# Nanobody variants against an HTH araC/xylS-type domain-containing protein

The target is an HTH araC/xylS-type domain-containing protein from Blastocatellia bacterium AA13.

Target sequence: MDHRIQRAVQFIEANYSKNISLHDLTKCANLSESHFLYLFKLEMKLSPAKYLKRSRIQKAAELLRSNEPVSIKEAMMSVGITDKSNFTRSFKAVFGVSPREYRAGIKEDQ

Starting nanobody, numbered sequentially along the chain: QVQLVESGGGLVQVGGSLRLSCVVSGSILGFNLLGWYRQAPGKRREMVADIGESGNPLYAGSVKGRFTISRDNAKKTSYLQMNNVKPEDTGVYYCRLISASNYWGQGTQVTVSS

Modelled complex:
Amino acid sequence: MDHRIQRAVQFIEANYSKNISLHDLTKCANLSESHFLYLFKLEMKLSPAKYLKRSRIQKAAELLRSNEPVSIKEAMMSVGITDKSNFTRSFKAVFGVSPREYRAGIKEDQ
Amino acid sequence: QVQLVESGGGLVQVGGSLRLSCVVSGSILGFNLLGWYRQAPGKRREMVADIGESGNPLYAGSVKGRFTISRDNAKKTSYLQMNNVKPEDTGVYYCRLISASNYWGQGTQVTVSS
């Protein structure tokens, strides 16, 4: 992977819960906006915005599976997602089930 | 390029045990989950277990208390320990990596004999 795109990916992973602008990413990558968008999609197969959303969804799933899981609303807000309909739709796209269905499977036996 | 290779499938007696392994080759970028899914003949593929990088597992209700998922991040490997197996556990077991993309292994057959 191009190391400039790797830096942008690492920035997203460190800051996924915050607002991230395209300028934040292009500054991190030291690329123009058009070159950054092209190269990011070439390398990652997703736009930066879609990759950020996917990262947030994966992190929310991790919160829902913790030993003391937070509510679905708390998980959503903690990862920077404020629209519940968008969260549910995006979560189903990644995991094939709703956030509520996903959490229902995380109970420990005993 | 990312590839997933399952091993450890085979024939096991009811009440017996079997350990499945999945090795990921290639680079894993971003947050990721390793999982095991299964498909019995004539049925849809279903999730069995998954596990995040921090080691917190999730299990399907049908396998809780009998199966244990674990992962070794240094070896890029996930394990599914199947204990007290039942006839309904028969099927093809697929390893899954959820990262920037979804990746699947080719599957390994588990057959539970009565």

All structures and changes in binding described here were computed, not measured.

## 1. L29V, G30Y, D50S

Changing L29V and G30Y in CDR1 and D50S in CDR2 ranked far lower than the starting template, with no reliable docking. Binder L29 had rested on target M1, and G30's backbone had hydrogen-bonded to target E13. Binder D50 had made a salt bridge with target R65 and a hydrogen bond to Y102. Serine cannot replace that charge, though any of the changes could be responsible.

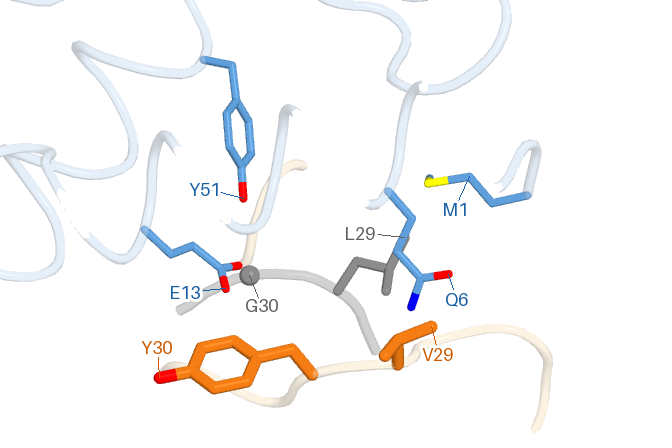
G30Y and L29V laid onto the earlier pose near target M1, Q6, E13 and Y51, with old side chains gray, new ones orange and target residues blue. Throughout, dashed lines are the polar contacts of just the one model drawn; the description keeps to bonds found in a majority of the models.

## 2. F31S, N56R, A100G

F31S, N56R and A100G, one in each CDR, ranked better and gave a new template. Binder F31 had lain against target E13, Y16, S55 and K59; serine instead hydrogen-bonded to Q58 and K59, plausibly suiting this polar patch. R56 kept a backbone bond to target R65 and added a hydrogen bond to N67. G100 gave up alanine's contact with target Y51 and backbone bond to R54. No single change can be credited.

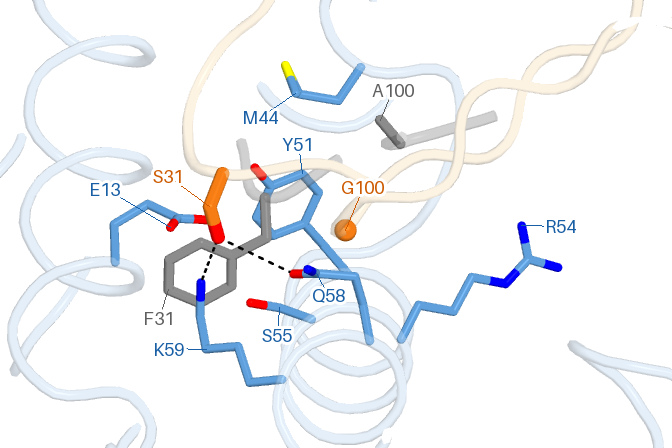
F31S and A100G near target E13, Y51, R54, Q58 and K59.

## 3. N32D, I51N, R96Y

The calculation strongly disfavored N32D, I51N and R96Y together, and the pose became uncertain. Binder N32 and I51 had only grazed the target, whereas R96 in CDR3 had hydrogen-bonded to the backbone of target V94. Tyrosine may not reproduce that bond, and D32 may have brought negative charge too near target E62.

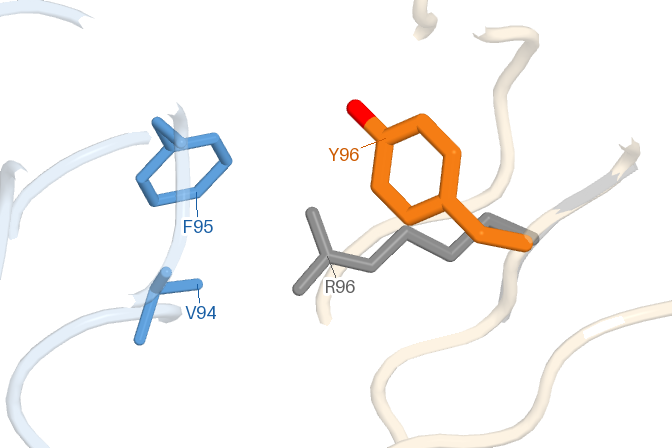
R96Y laid onto the earlier pose beside target V94 and F95.

## 4. L29Y, G100Q, S101I

L29Y in CDR1, with G100Q and S101I in CDR3, was predicted to destabilize the complex severely, leaving no dependable pose. Binder L29 had contacted target M1 and V9, while G100 and S101 had skimmed the surface around target L46 and Y51. All three side chains grew, so crowding is a reasonable guess.

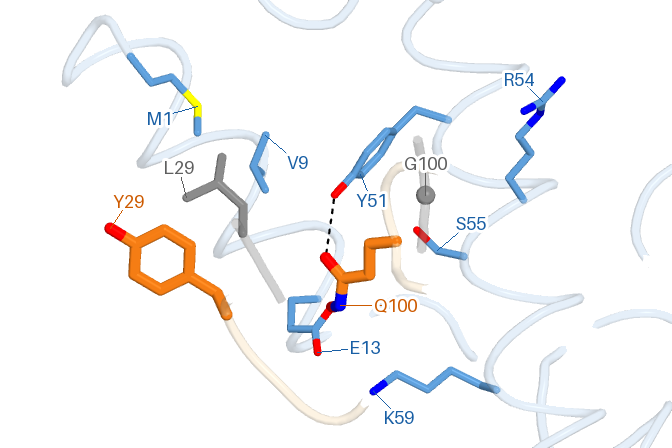
G100Q and L29Y near target M1, V9, Y51 and R54.

## 5. I98N, G100L, N102F

The CDR3 changes I98N, G100L and N102F ranked far worse, and the model could not place the binder with confidence. Binder I98 had sat against target Q58 and F95, where polar asparagine would probably be a poor substitute. The others added bulk where contact had been faint, near target Y51 and R54.

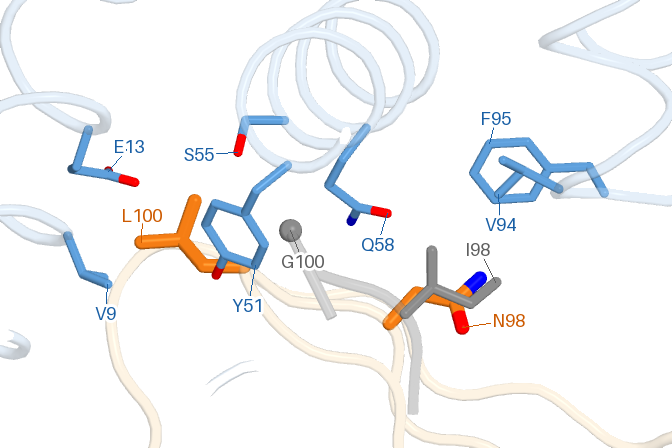
G100L and I98N near target Y51, Q58, V94 and F95.

## 6. L58G

L58G alone, in CDR2, was predicted to be helpful and was carried forward. The leucine had leaned on target Y102 and G105, while glycine merely brushed R65. Binder D50 also lost a backbone bond to target R65. These losses do not explain the gain, but removing the side chain may have let neighboring residues settle more comfortably.

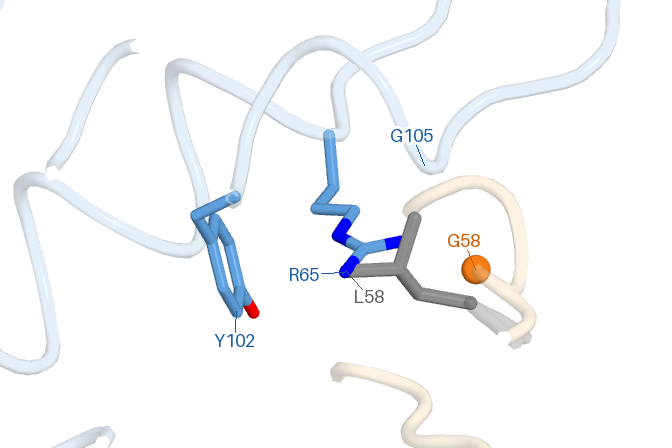
L58G beside target R65, Y102 and G105.

## 7. S31G, G58S, Y59H

Combining S31G, G58S and Y59H ranked far below the template and gave no trustworthy pose. Glycine removed the hydroxyl with which binder S31 had bonded to target K59. In CDR2, position 58 regained a side chain, and histidine replaced a tyrosine whose backbone had paired with that of target G105. Their effects cannot be separated.

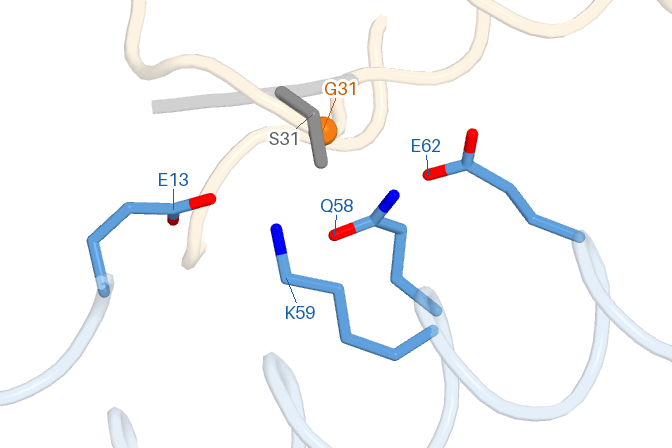
S31G laid onto the earlier pose near target E13, Q58, K59 and E62.

## 8. S101G

S101G in CDR3 was predicted to be harmless, ranking about level, and the template stayed. The serine had only skirted target M44, L46, Y51 and R54, and glycine stayed loosely near the last two. Although binder S31 lost its backbone bond to target E13, the side chain at 101 appeared to matter little.

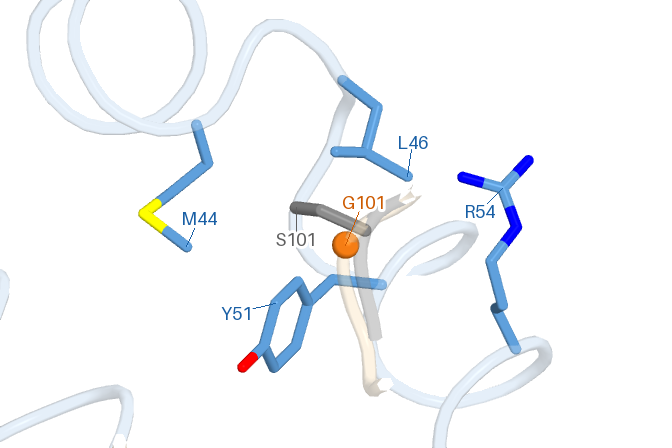
S101G near target M44, L46, Y51 and R54.

## 9. S31L

On its own, S31L in CDR1 was predicted to be very harmful, with no reliable docking. Binder S31 had bonded to target K59 and, through its backbone, to E13. Leucine has no hydroxyl and would put a branched hydrocarbon among polar groups. Since the starting design accommodated phenylalanine here, shape and lost hydrogen bonding seem likelier causes than size alone.

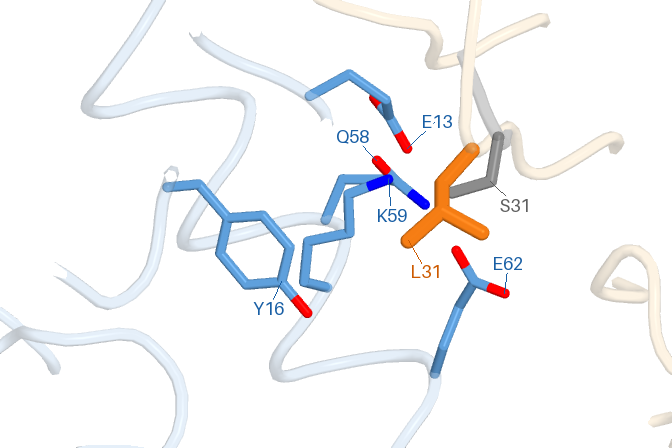
S31L laid onto the earlier pose near target E13, Y16, Q58 and K59.

## 10. D50K, P57Q, I98H

A variant carrying D50K, P57Q and I98H ranked far lower, and its placement was uncertain. Lysine reversed the charge that had paired with target R65, making repulsion a likely contributor. Binder P57 had made little contact, but histidine put a polar ring where I98 had met target Q58, V94 and F95.

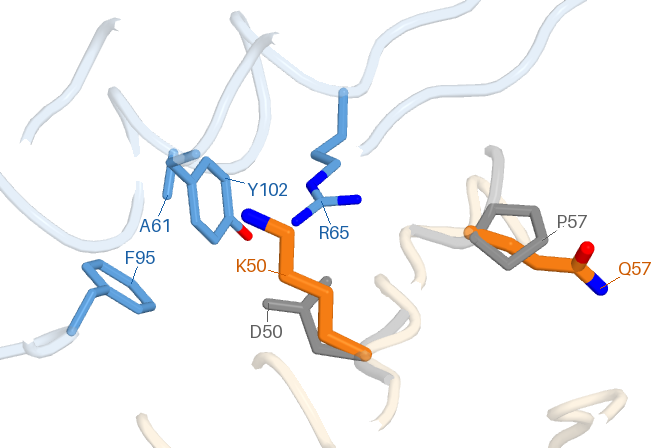
D50K and P57Q laid onto the earlier pose near target R65, F95 and Y102.

## 11. S31N, G58P, R96Y

S31N, G58P and R96Y were heavily disfavored by the calculation, which found no convincing pose. The changes put at risk binder S31's bond to target K59 and R96's bond to the target V94 backbone, while proline would constrain CDR2. R96Y had now appeared in two poor variants, though never alone.

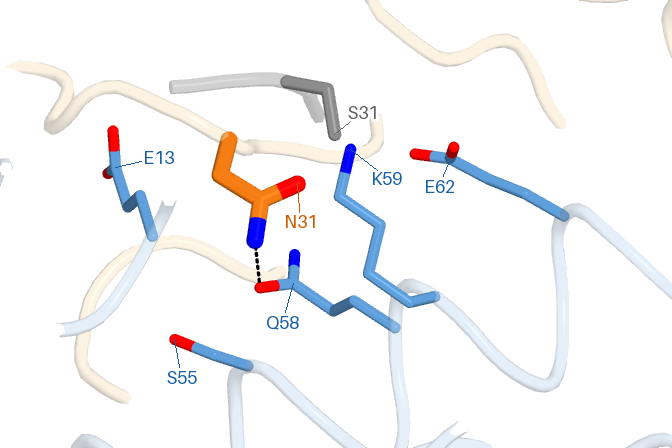
S31N near target E13, Q58, K59 and E62.

## 12. L29V, Y59F, N102F

With L29V, Y59F and N102F, one per CDR, the binder ranked worse. The shorter V29 kept target V9 and picked up Q10, but lost M1 and Q6. Binder F59 preserved the backbone bond with target G105, and F102 added target V94 to its R54 contact. Reduced reach at 29 is a possible cause.

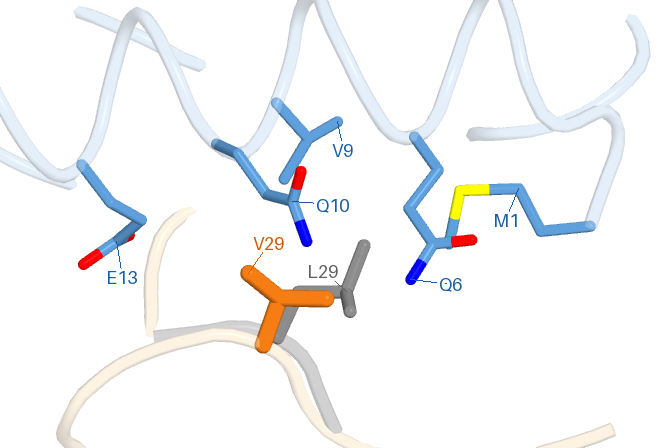
L29V among target M1, Q6, V9 and Q10.

## 13. I98L, S99G, N102D

I98L, S99G and N102D in CDR3 were predicted to stabilize the complex, and this variant became the template. Binder L98 kept isoleucine's contacts with target Q58, V94 and F95 and also reached R54. Position 99 remained in light contact. Binder D102 lay against target R54, where its negative charge could help, although no salt bridge appeared. Binder M47 also gained contact with target I106, and R96 with V94. The credit belongs to the set.

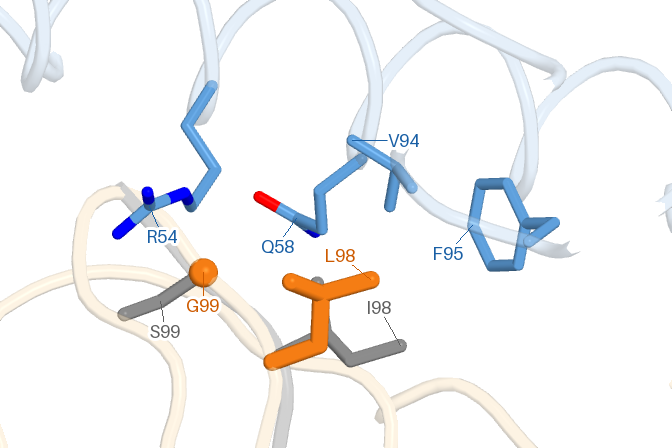
I98L and S99G near target R54, Q58, V94 and F95.

## 14. G58A

Adding one methyl group with G58A ranked lower than the template. Alanine contacted target Y102 and I106, and binder R56 and P57 gained hydrogen bonds to the target backbone. However, binder M47 lost target I106 and R96 lost its close fit against V94. Even a small side chain at 58 may displace more useful contacts than it makes.

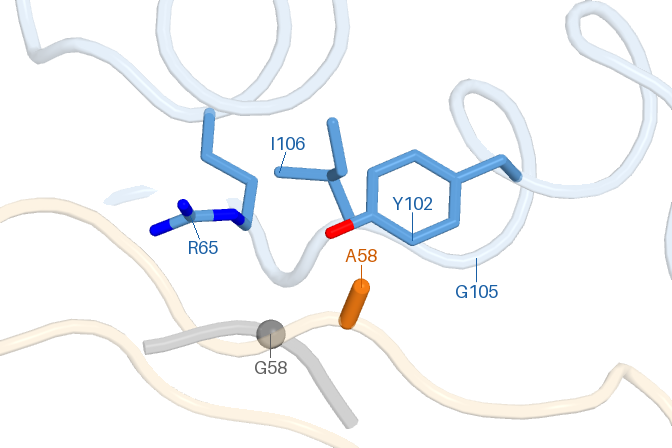
G58A beside target R65, Y102, G105 and I106.

## 15. L33M, G52N, G100S

Together, L33M, G52N and G100S ranked far worse, and the pose shifted. Binder L33 had nestled against target Q58, E62 and F95, whereas methionine made only glancing contacts. N52 found no steady partner. S100 gained a backbone bond to target R54, but binder L29 lost target M1 and V9, and M47 lost I106. Looser hydrophobic contact probably outweighed the new bonding.

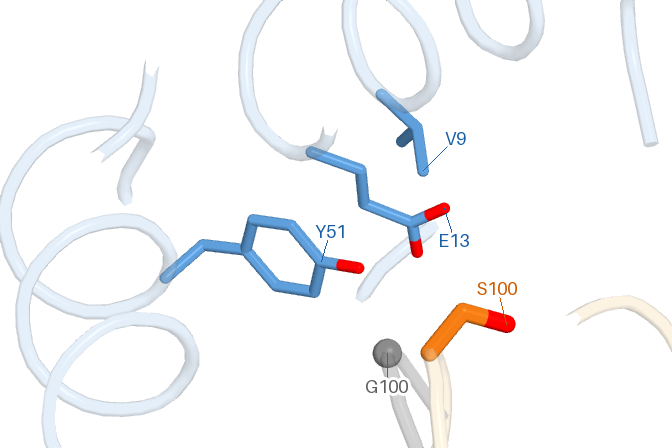
G100S near target V9, E13 and Y51, with the old binder laid onto the new pose.

## 16. R56E, G99W, D102E

R56E, G99W and D102E were predicted to be strongly destabilizing. Binder E56 lay against target R65 but lost arginine's bond to N67. W99 reached target M1 and M44, while E102 loosened from R54. Binder L29 lost target V9 and L98 lost R54, suggesting that the large ring rearranged nearby loops despite new hydrogen bonds elsewhere.

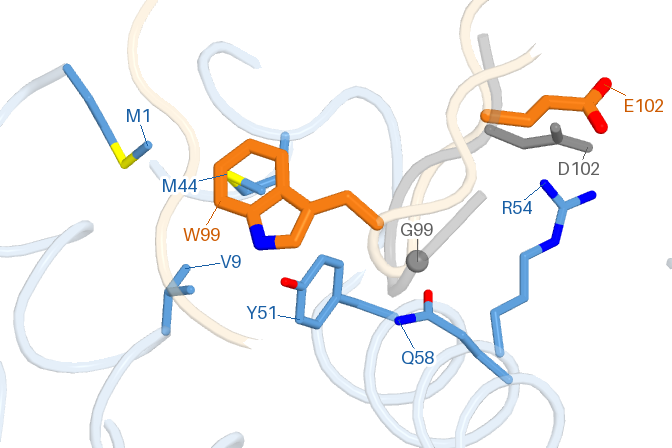
G99W and D102E near target M1, M44, Y51 and R54.

## 17. L33T, G99R, D102I

The calculation disfavored L33T, G99R and D102I, so the template was kept. The smaller T33 lost target F95 and only grazed Q58 and E62. Binder R99 made a backbone bond to target Y51, and I102 still contacted R54, without the complementary charge. Binder L98 lost target R54 and R96 loosened from V94, losses that added hydrogen bonds apparently did not offset.

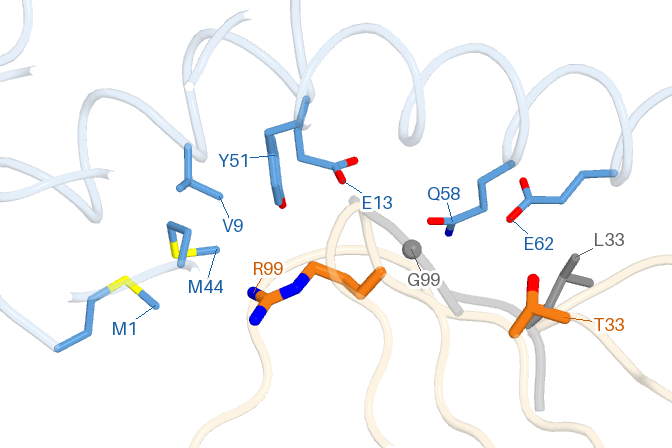
L33T and G99R near target Y51, Q58 and E62.

## What the predictions favor

The best design was variant 13, carrying F31S, N56R, L58G, I98L, S99G, A100G and N102D. It ranked far higher than the start, with a confidently predicted interface.

Final sequence: QVQLVESGGGLVQVGGSLRLSCVVSGSILGSNLLGWYRQAPGKRREMVADIGESGRPGYAGSVKGRFTISRDNAKKTSYLQMNNVKPEDTGVYYCRLLGGSDYWGQGTQVTVSS

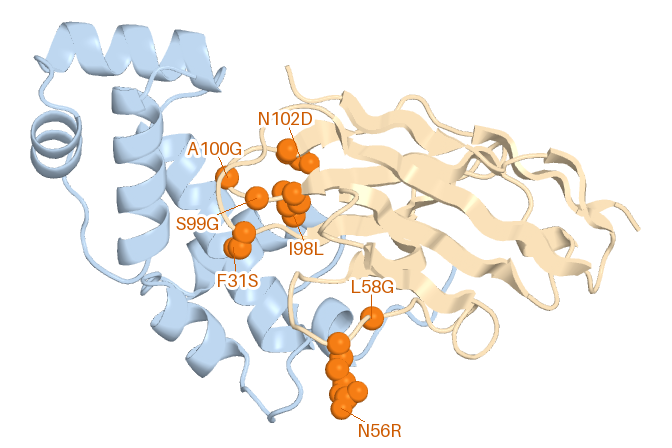
The final complex, with the target pale blue, the binder pale orange and side chains that differ from the start as orange spheres.

The predictions favor leucines at binder 33 and 98 around target Q58 and F95, another at 29 against target M1, V9 and M44, and framework M47 against target F95, Y102 and I106. On the polar side, they favor binder S31 facing target E13, Q58 and K59, D50 pairing with target R65 and Y102, R56 reaching target N67, R96 bonding to the target V94 backbone, and D102 beside target R54. Most of these preferences rest on grouped changes.

The single changes give the firmest guidance: keep glycine at binder 58, avoid leucine at 31, and expect serine or glycine to serve at 101. More tentatively, the calculations favor keeping 99 and 100 small, and disfavor reversing the charge at 50 or placing polar side chains at 33 and 98. Extra hydrogen bonds did not rescue variants that loosened the existing fit around target R54, V94, F95 and I106.